The starting design is a 74-residue minibinder that lays three helices against a largely helical surface of its target, a bAvd-like domain-containing protein from Candidatus Moranbacteria. Each effect reported here rests on a model's judgment of the interface, so structures and outcomes alike are computed rather than measured.

Target sequence: MPKTDQLPIYLKLWLLLKYSYKMTGNFPRNHKHTIGQDLLNLGWQCIDLIFIINSADNEKKNGSIKQLSLKFDQLKMRFRMVAETEIISPKQLAHIYENYLYPIGDQIGSWQKWAIEEEAKSINNKTINNDADNI

Starting binder: MERDFEERLDQQIEAVLRQLKDPEAREELFRLLAEEEEAAEAEGTDDGRDTARFLRRLAERFRRIIARNPELRR

The predicted pose of the binder on its target:
């Protein structure tokens, strides 16, 4: 993945978190510091994982991107839960999916596909170099 | 809450810039920020205008951090 491909993920997650701070600030008091805080924490954990992924060698990023994908699934579940319990409306949930969750999910998927290719490329390079040395 | 968001965002800005030393990557960052700002403004809502202001300030902060760090100006 070119280094710029993770920028849309950062940006959309930052925007999602900005939106989520405003959204959870409007939650009833008994939900703000429970499910609301849990949702915000999961969002920041996704961002923290991007930093970890970017610090890893390219051929080792796939494992960390899997962790990001799982964390993002948990975050999506939290948004669905607050809608199912009527803390937010179905229309608000649809807005969140269309503007943030769908684009982020697509970008994580693209990043993971690239990382799988980088991992495979690293293995092939080792095989090729070993064969050349044995000539 | 929102103060917490901005403080954590500031830490992320420096981390992103240290990973985006390539001038082409930085141009793409600023192009993306401008595109998202335009889209947010076009929503015509208070939330959209708020988002556009945030993105504008974010671009300004990226530029300021680049200007202050000689190793980032290559």
């Amino acid at each position: 993945m070119p280094k710029t491909d993770q920028l849309p993920i950062y940006l959309k997650l930052w925007l999602l978190l900005k939106y989520s701070y405003k959204m959870t600030g409007n939650f009833p008091r008994n939900h703000k510091h429970t499910i609301g805080q849990d949702l915000l924490n999961l969002g920041w954990q996704c961002i923290d994982l991007i930093f970890i992924i970017n610090s890893a060698d390219n051929e080792k990023k796939n494992g960390s991107i899997k962790q990001l994908s799982l964390k993002f699934d948990q975050l999506k579940m939290r948004f669905r839960m607050v809608a199912e319990t009527e803390i937010i409306s179905p229309k608000q949930l649809a807005h969140i999916y269309e503007n943030y969750l769908y684009p982020i999910g697509d970008q994580i998927g693209s990043w993971q596909k690239w990382a799988i290719e980088e991992e495979a490329k690293s293995i092939n390079n080792k095989t090729i170099n070993n064969d050349a040395d044995n000539i | 809450m929102e103060r917490d968001f901005e403080e954590r965002l500031d830490q992320q800005i420096e981390a992103v810039l240290r990973q985006l030393k390539d001038p082409e990557a930085r141009e793409e960052l600023f192009r993306l920020l401008a595109e998202e700002e335009e889209a947010a403004e076009a929503e015509g809502t208070d939330d959209g205008r708020d988002t556009a202001r945030f993105l504008r300030r974010l671009a300004e902060r990226f530029r300021r951090i680049i200007a202050r760090n000689p190793e980032l100006r290559r």

On the binder's first helix, Phe5 rests among the target's Leu17, Lys18, Tyr21 and Trp44, while Leu9, Gln12 and Val16 meet the target's Trp14. The second helix sets Leu29, Leu32 and Leu33 against a target patch made of Leu7, Pro8 and Leu11, and its Glu36 forms a salt bridge with the target's Lys12. From the third helix, Phe54 and Leu55 cover the target's Leu15, and Leu58 and Phe62 close in on its Trp14. Each round mutates the binder and is compared with the running best, initially this design.

Round 1 makes Asp4→Ser, which the model marks as affinity-neutral. Near the start of the first helix, the aspartate hydrogen-bonds to the target's Tyr21, whereas the shorter serine only grazes that ring. The bond appears dispensable, as polar contacts at an exposed edge often are, since water can replace them. Asp4 stays.

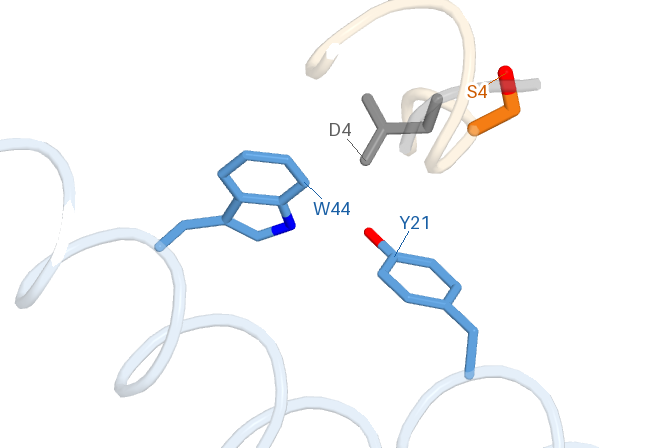
Asp4→Ser beside the target's Tyr21 and Trp44, with the old side chain in gray, the new one in orange and target residues in blue. In every panel, a dashed line is a polar contact in that particular model; the text goes by what most predictions agree on, which may be fewer bonds.

If you make Glu28→Asp, as round 2 does, predicted binding stays put. Both acids lie against the target's Thr4 from the second helix, so shortening the side chain preserves the charge and the contact. The binder's Met1 also picks up the target's Lys32, to no evident benefit. The running best is unchanged.

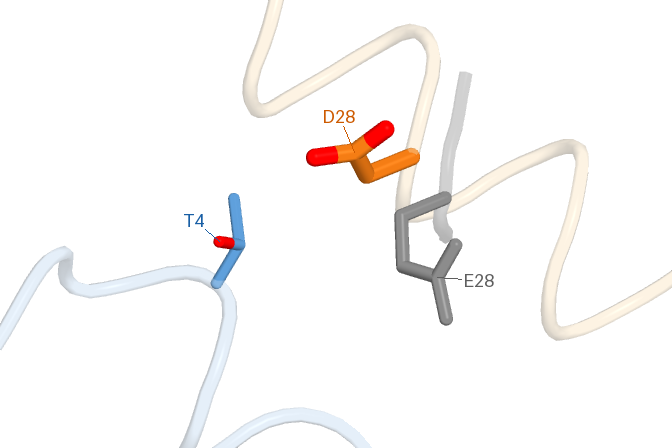
Glu28→Asp next to the target's Thr4.

Round 3 tries Phe54→His, and from what the model says, it greatly diminishes binding. The phenylalanine, on the third helix, covers the target's Leu15 and Lys18. Histidine keeps Lys18 and touches Trp14 but leaves Leu15, and the binder's Asp4 loses its hydrogen bond. A smaller, more polar ring is probably a poor cover for this hydrophobic spot. Phe54 is retained.

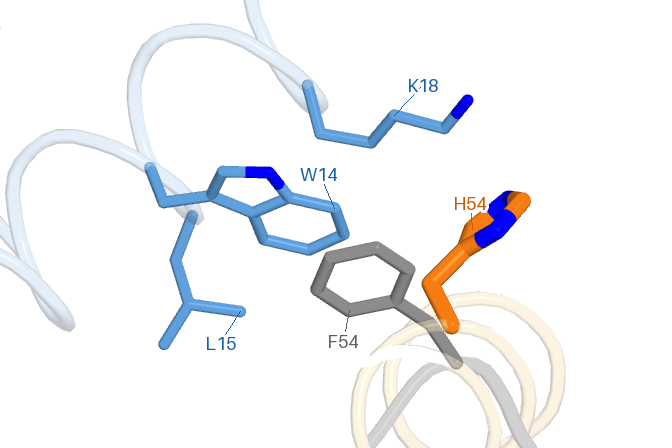
Phe54→His among the target's Trp14, Leu15 and Lys18.

Phe5→Trp, in round 4, likely disfavors complex formation. Tryptophan meets the same target residues as phenylalanine, namely Leu17, Lys18, Tyr21 and Trp44, while the neighboring Asp4 loses its bond to Tyr21. Round 1 suggests that this loss alone matters little, so the bulkier double ring may simply fit the site less well. The mutation is dropped.

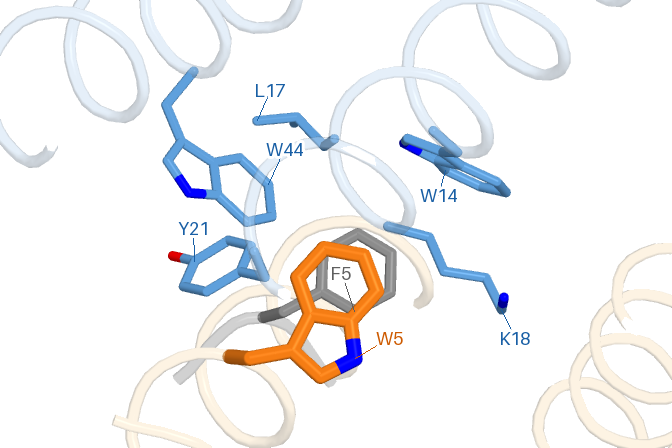
Phe5→Trp with the target's Trp14, Leu17, Lys18, Tyr21 and Trp44.

In round 5, the predicted effect of Gln12→Ser on affinity is strongly beneficial. Glutamine, midway along the first helix, lies against the target's Trp14 and Ile47. Serine gives up Ile47, but hydrogen-bonds to Trp14 while still nestling against it, and also touches the target's Phe51. The binder's Ile13 now reaches Trp14, and its Asp4 settles against Tyr21. A small side chain plausibly lets the helix sit closer, with a hydroxyl well placed for the indole. This becomes the running best.

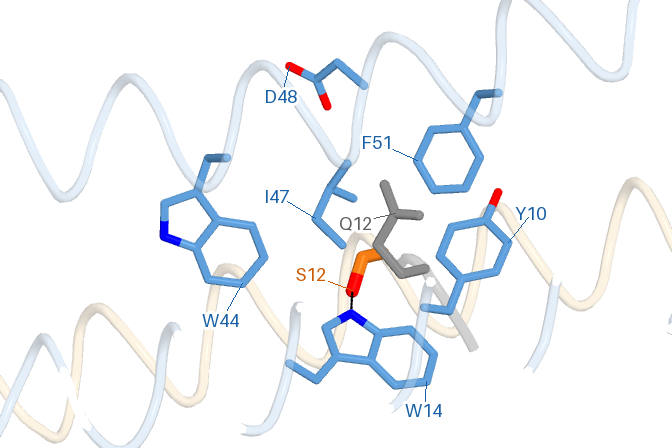
Gln12→Ser amid the target's Tyr10, Trp14, Trp44, Ile47, Asp48 and Phe51.

Round 6 brings Ala15→Gln, which the model rates as affinity-enhancing. Both residues contact the target's Phe51 from the first helix, but glutamine has a longer chain to lay across the ring. That added surface may explain the gain, even though the binder's Ser12 and Val16 lose touch with Phe51. Gln15 is carried forward alongside Ser12.

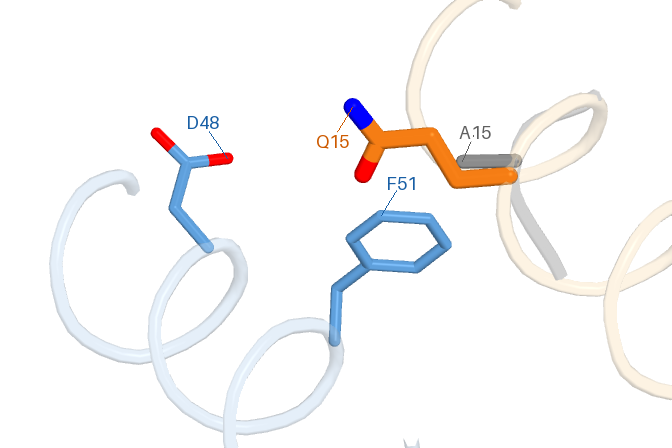
Ala15→Gln near the target's Asp48 and Phe51.

With Arg8→Lys in round 7, binding is expected to hold steady. Either side chain extends from the first helix along the target's Trp44. Both are long and positively charged, which suits an aromatic face, and the guanidinium group seems to offer nothing special here. The running best keeps Arg8.

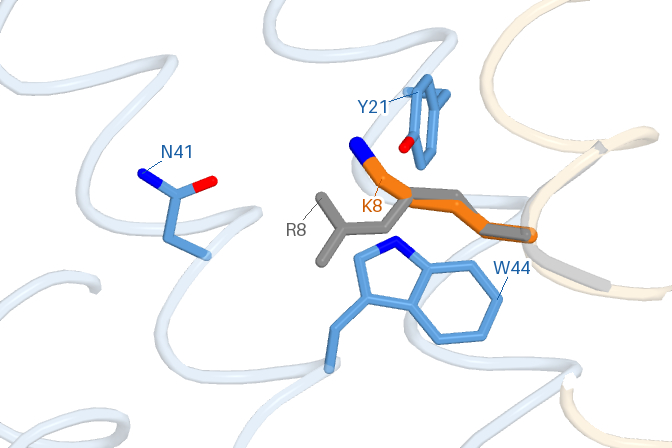
Arg8→Lys with the target's Tyr21, Asn41 and Trp44.

According to the model, Leu9→Tyr in round 8 sharply weakens binding. Tyrosine contacts the target's Trp14 just as leucine does. Elsewhere, the binder's Ser12 and Val16 regain the target's Phe51, and Gln19 gains a hydrogen bond to its Tyr10. These contacts do not explain the drop, though a large, rigid ring with a polar tip may be hard to accommodate beside Trp14. Leu9 stays.

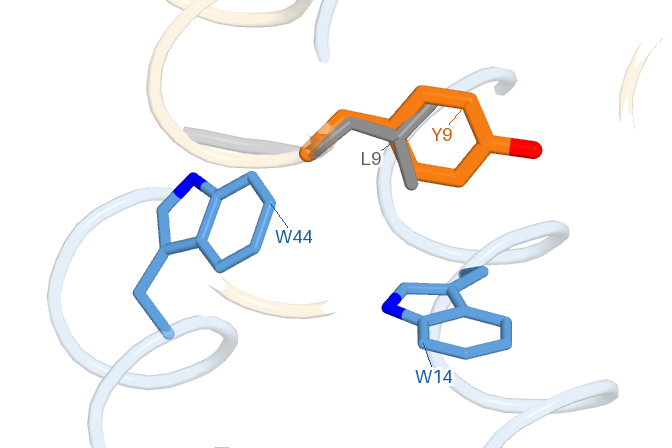
Leu9→Tyr beside the target's Trp14 and Trp44.

Round 9 combines Phe5→Tyr, Leu9→Met and Phe62→His, which together likely leave complex formation unaffected. Tyr5 keeps the target's Tyr21 and Trp44 but lets go of Leu17 and Lys18. Met9 spans the target's Trp14 and Trp44, and His62 moves from Trp14 to a hydrogen bond with its Tyr10. The binder's Ser12 switches its hydrogen bond from Trp14 to the target's Asp48, which also forms a salt bridge with Arg8, while Asp4 leaves Tyr21. Gains and losses may cancel, so no single mutation can be called harmless. None is kept.

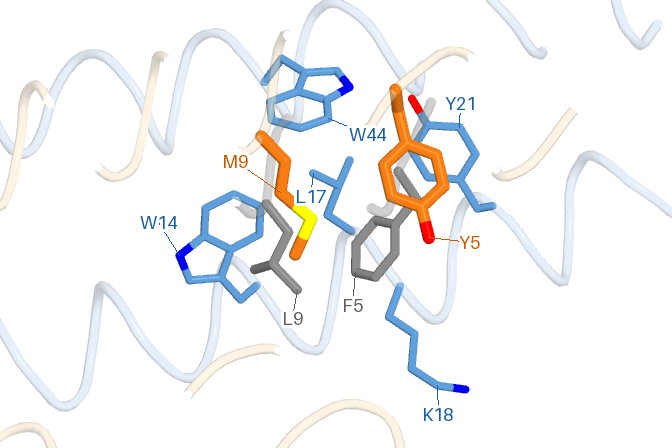
Phe5→Tyr and Leu9→Met with the target's Trp14, Leu17, Lys18, Tyr21 and Trp44.

For Gln15→Met in round 10, no effect on affinity is expected. Methionine rests on the target's Phe51 as glutamine does. The two are similar in length but differ in polarity, which suggests that reach matters more here than the amide. Gln15 remains.

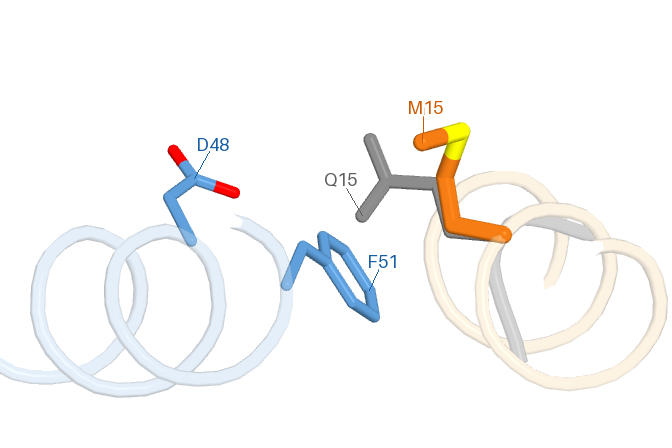
Gln15→Met near the target's Asp48 and Phe51.

Round 11 makes Leu9→Val, Gln19→Ile and Phe62→Ile, a set predicted to be affinity-reducing. Val9 trades the target's Trp14 for Trp44, and Ile62 has no lasting contact where phenylalanine touched Trp14. At the end of the first helix, Gln19 hydrogen-bonds to the target's Asn54, Ser55 and Phe51 backbone; isoleucine can only lean on Lys3, Phe51 and Asn54. Either uncovering Trp14 or removing those bonds could be responsible, and the round cannot separate them. The set is dropped.

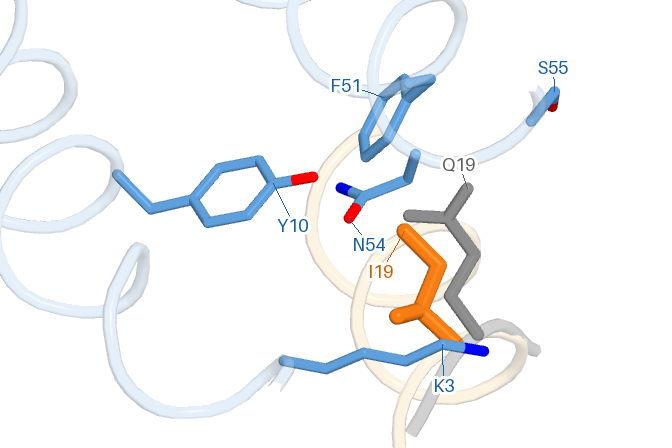
Gln19→Ile among the target's Lys3, Tyr10, Phe51, Asn54 and Ser55.

Make Leu32→Trp, as in round 12, and modelled binding stays about where it was. From the second helix, both residues cover the target's Leu7, Pro8 and Leu11. The binder's Glu36 slips off Leu11, while its Val16 gains Phe51 and its Phe54 gains Trp14. This patch seems open enough to accept a larger hydrophobic group without rewarding it. Leu32 is retained.

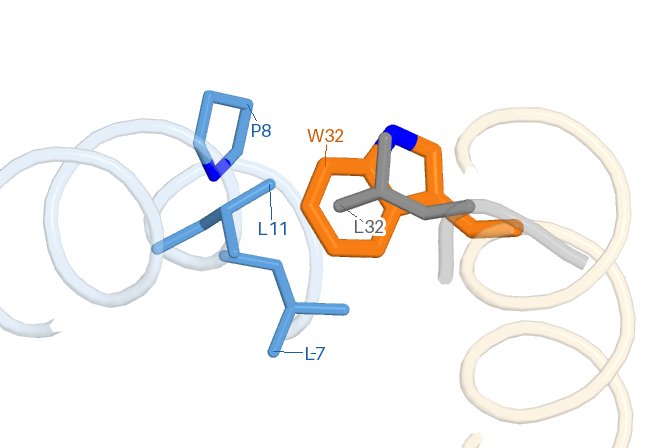
Leu32→Trp over the target's Leu7, Pro8 and Leu11.

Round 13 joins Leu9→Tyr, Gln15→Ile and Phe54→Ile, and the model indicates much weaker binding. Tyr9 still meets the target's Trp14, and Ile15 its Phe51. Ile54 keeps the target's Lys18 but loses Leu15, which the binder's Leu55 takes up as it leaves Leu11. Tyr9 alone brings a large predicted loss in round 8 and could account for this one, so little can be concluded about either isoleucine. The running best stands.

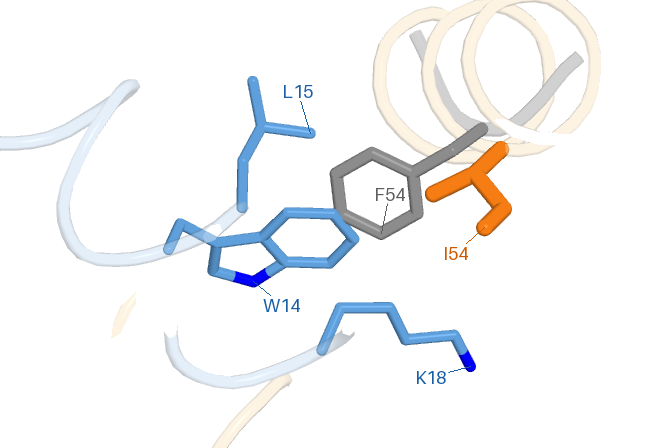
Phe54→Ile with the target's Trp14, Leu15 and Lys18.

In round 14, Glu2→Ser, Asp47→Glu and Thr51→Asn together likely favor complex formation. In the running best, Glu2 has no stable partner, while Asp47 and Thr51, on the third helix, only brush the target's His95 and Leu15, respectively. Ser2 does little more than graze the target's Tyr21. The longer Glu47, however, lies against the target's Tyr19 and hydrogen-bonds to its His95 and Tyr100. Asn51 sits on Leu15 and hydrogen-bonds to the target's Lys18 and Tyr100. Elsewhere, the binder's Arg8 gains a bond to Asn41 and its Phe54 reaches Trp14. The new polar network is a plausible source of the gain, although no mutation is tested alone. All three enter the running best.

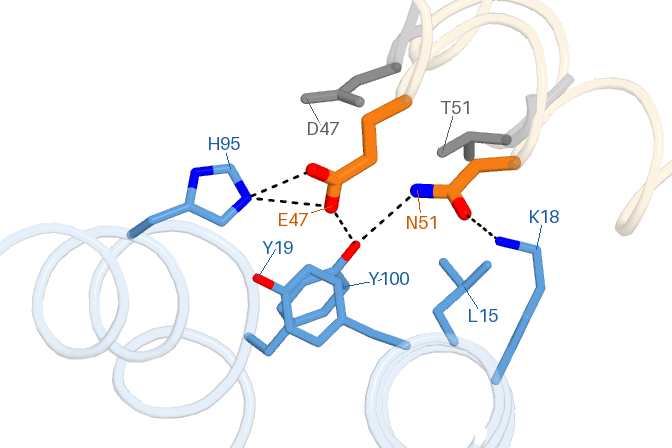
Asp47→Glu and Thr51→Asn with the target's Leu15, Lys18, Tyr19, His95 and Tyr100.

The expected effect of Leu29→Ile on affinity, in round 15, is negligible. Both isomers touch the target's Leu7 from the second helix, and the contact appears to need hydrophobic surface more than a particular branching. Leu29 stays.

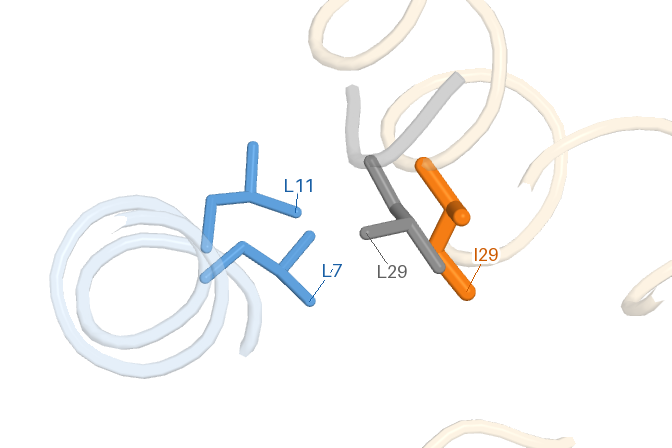
Leu29→Ile near the target's Leu7 and Leu11.

Round 16 tries Ala25→Val, which comes out as affinity-neutral in the model. Alanine, early in the second helix, hardly reaches the target's Leu7, whereas valine contacts its Lys3 and Thr4. The binder's Asp22 gains a salt bridge with Lys3, but its Leu20 leaves Leu7 and its Arg8 loses the bond to Asn41. Extra contacts near the target's N-terminus seem to buy little, or are offset by these losses. Ala25 is retained.

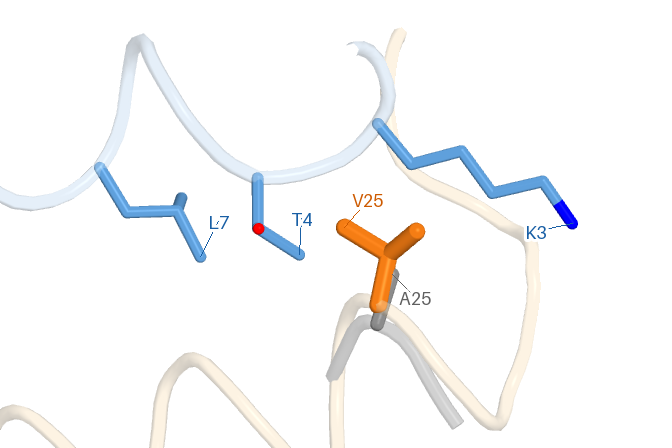
Ala25→Val beside the target's Lys3, Thr4 and Leu7.

If you make Val16→Ala, Glu47→Arg and Asp50→Lys, as round 17 does, predicted binding goes down. Ala16 keeps the target's Tyr10 but no longer reaches Trp14. Arg47 touches the target's His95 without the glutamate's hydrogen bonds or its contact with Tyr19. Asp50 forms salt bridges with the target's Lys18 and Lys22, whereas Lys50 puts a positive charge close to Lys22. The binder's Asn51 also comes off Leu15. Reversing charges opposite a basic patch is a likely cause, but the lost packing at position 16 may contribute. None of these is kept.

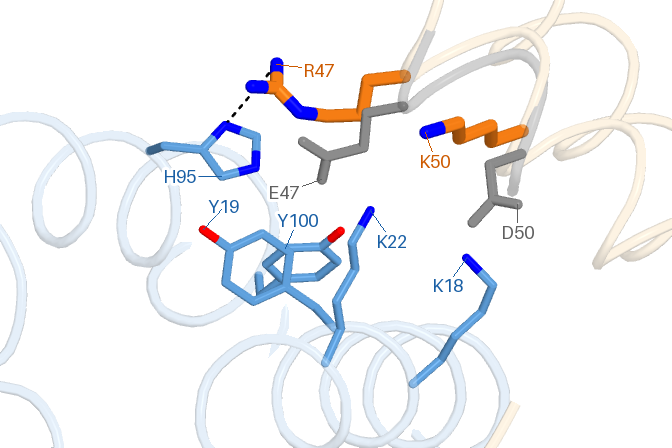
Glu47→Arg and Asp50→Lys facing the target's Lys18, Tyr19, Lys22, His95 and Tyr100.

Round 18 returns to Gln15→Met, now with the round 14 mutations in place, and the model again suggests no change in binding. Methionine takes over glutamine's contact with the target's Phe51, supporting the idea that either long, flexible side chain will serve. Gln15 stays.

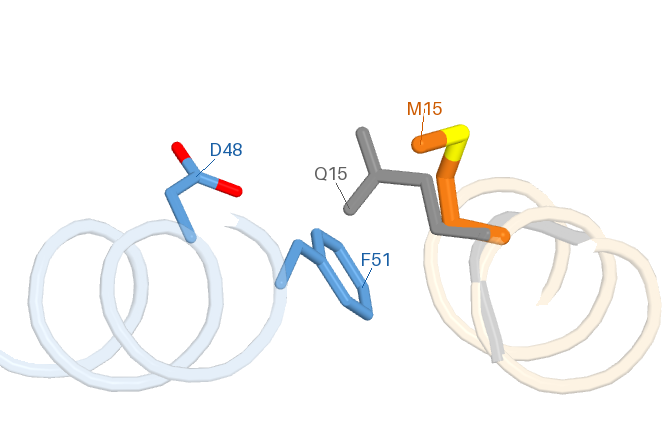
Gln15→Met with the target's Asp48 and Phe51.

The best design overall is the one from round 14, carrying Glu2→Ser, Gln12→Ser, Ala15→Gln, Asp47→Glu and Thr51→Asn. Its interface is modelled with confidence, and it is predicted to bind far better than the starting design.

Final binder: MSRDFEERLDQSIEQVLRQLKDPEAREELFRLLAEEEEAAEAEGTDEGRDNARFLRRLAERFRRIIARNPELRR

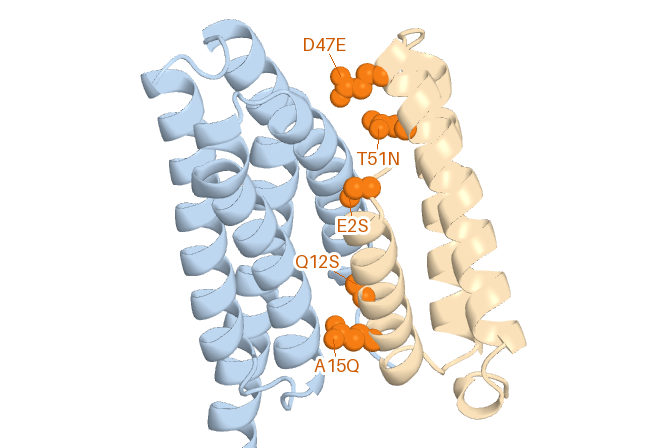
The whole final complex, with the target in pale blue, the binder in pale orange and the side chains that differ from the start as orange spheres.

The predictions favor a binder that closely surrounds the target's Trp14, using Leu9, Val16, Phe54, Leu58 and Phe62, with a small hydrogen-bonding serine at position 12. They favor phenylalanine at binder position 5, between the target's Tyr21 and Trp44, and at position 54, over its Leu15. At position 15, a long, flexible residue such as glutamine or methionine suits the target's Phe51. The binder's second helix supplies hydrophobic cover for the target's Leu7, Pro8 and Leu11, and tolerates some variation in shape.

Around this core, the predictions favor polar side chains that reach their partners: Gln19 for the target's Asn54 and Ser55, Glu47 for its His95 and Tyr100, Asp50 for its Lys18 and Lys22, and Asn51 for its Lys18 and Tyr100. The evidence for these comes only from combined mutations. The clearest things to avoid in the binder are tyrosine at position 9, histidine at 54 and tryptophan at 5. With less certainty, the predictions also argue against positive charge at 47 and 50, and against shrinking the hydrophobic side chains that surround the target's Trp14.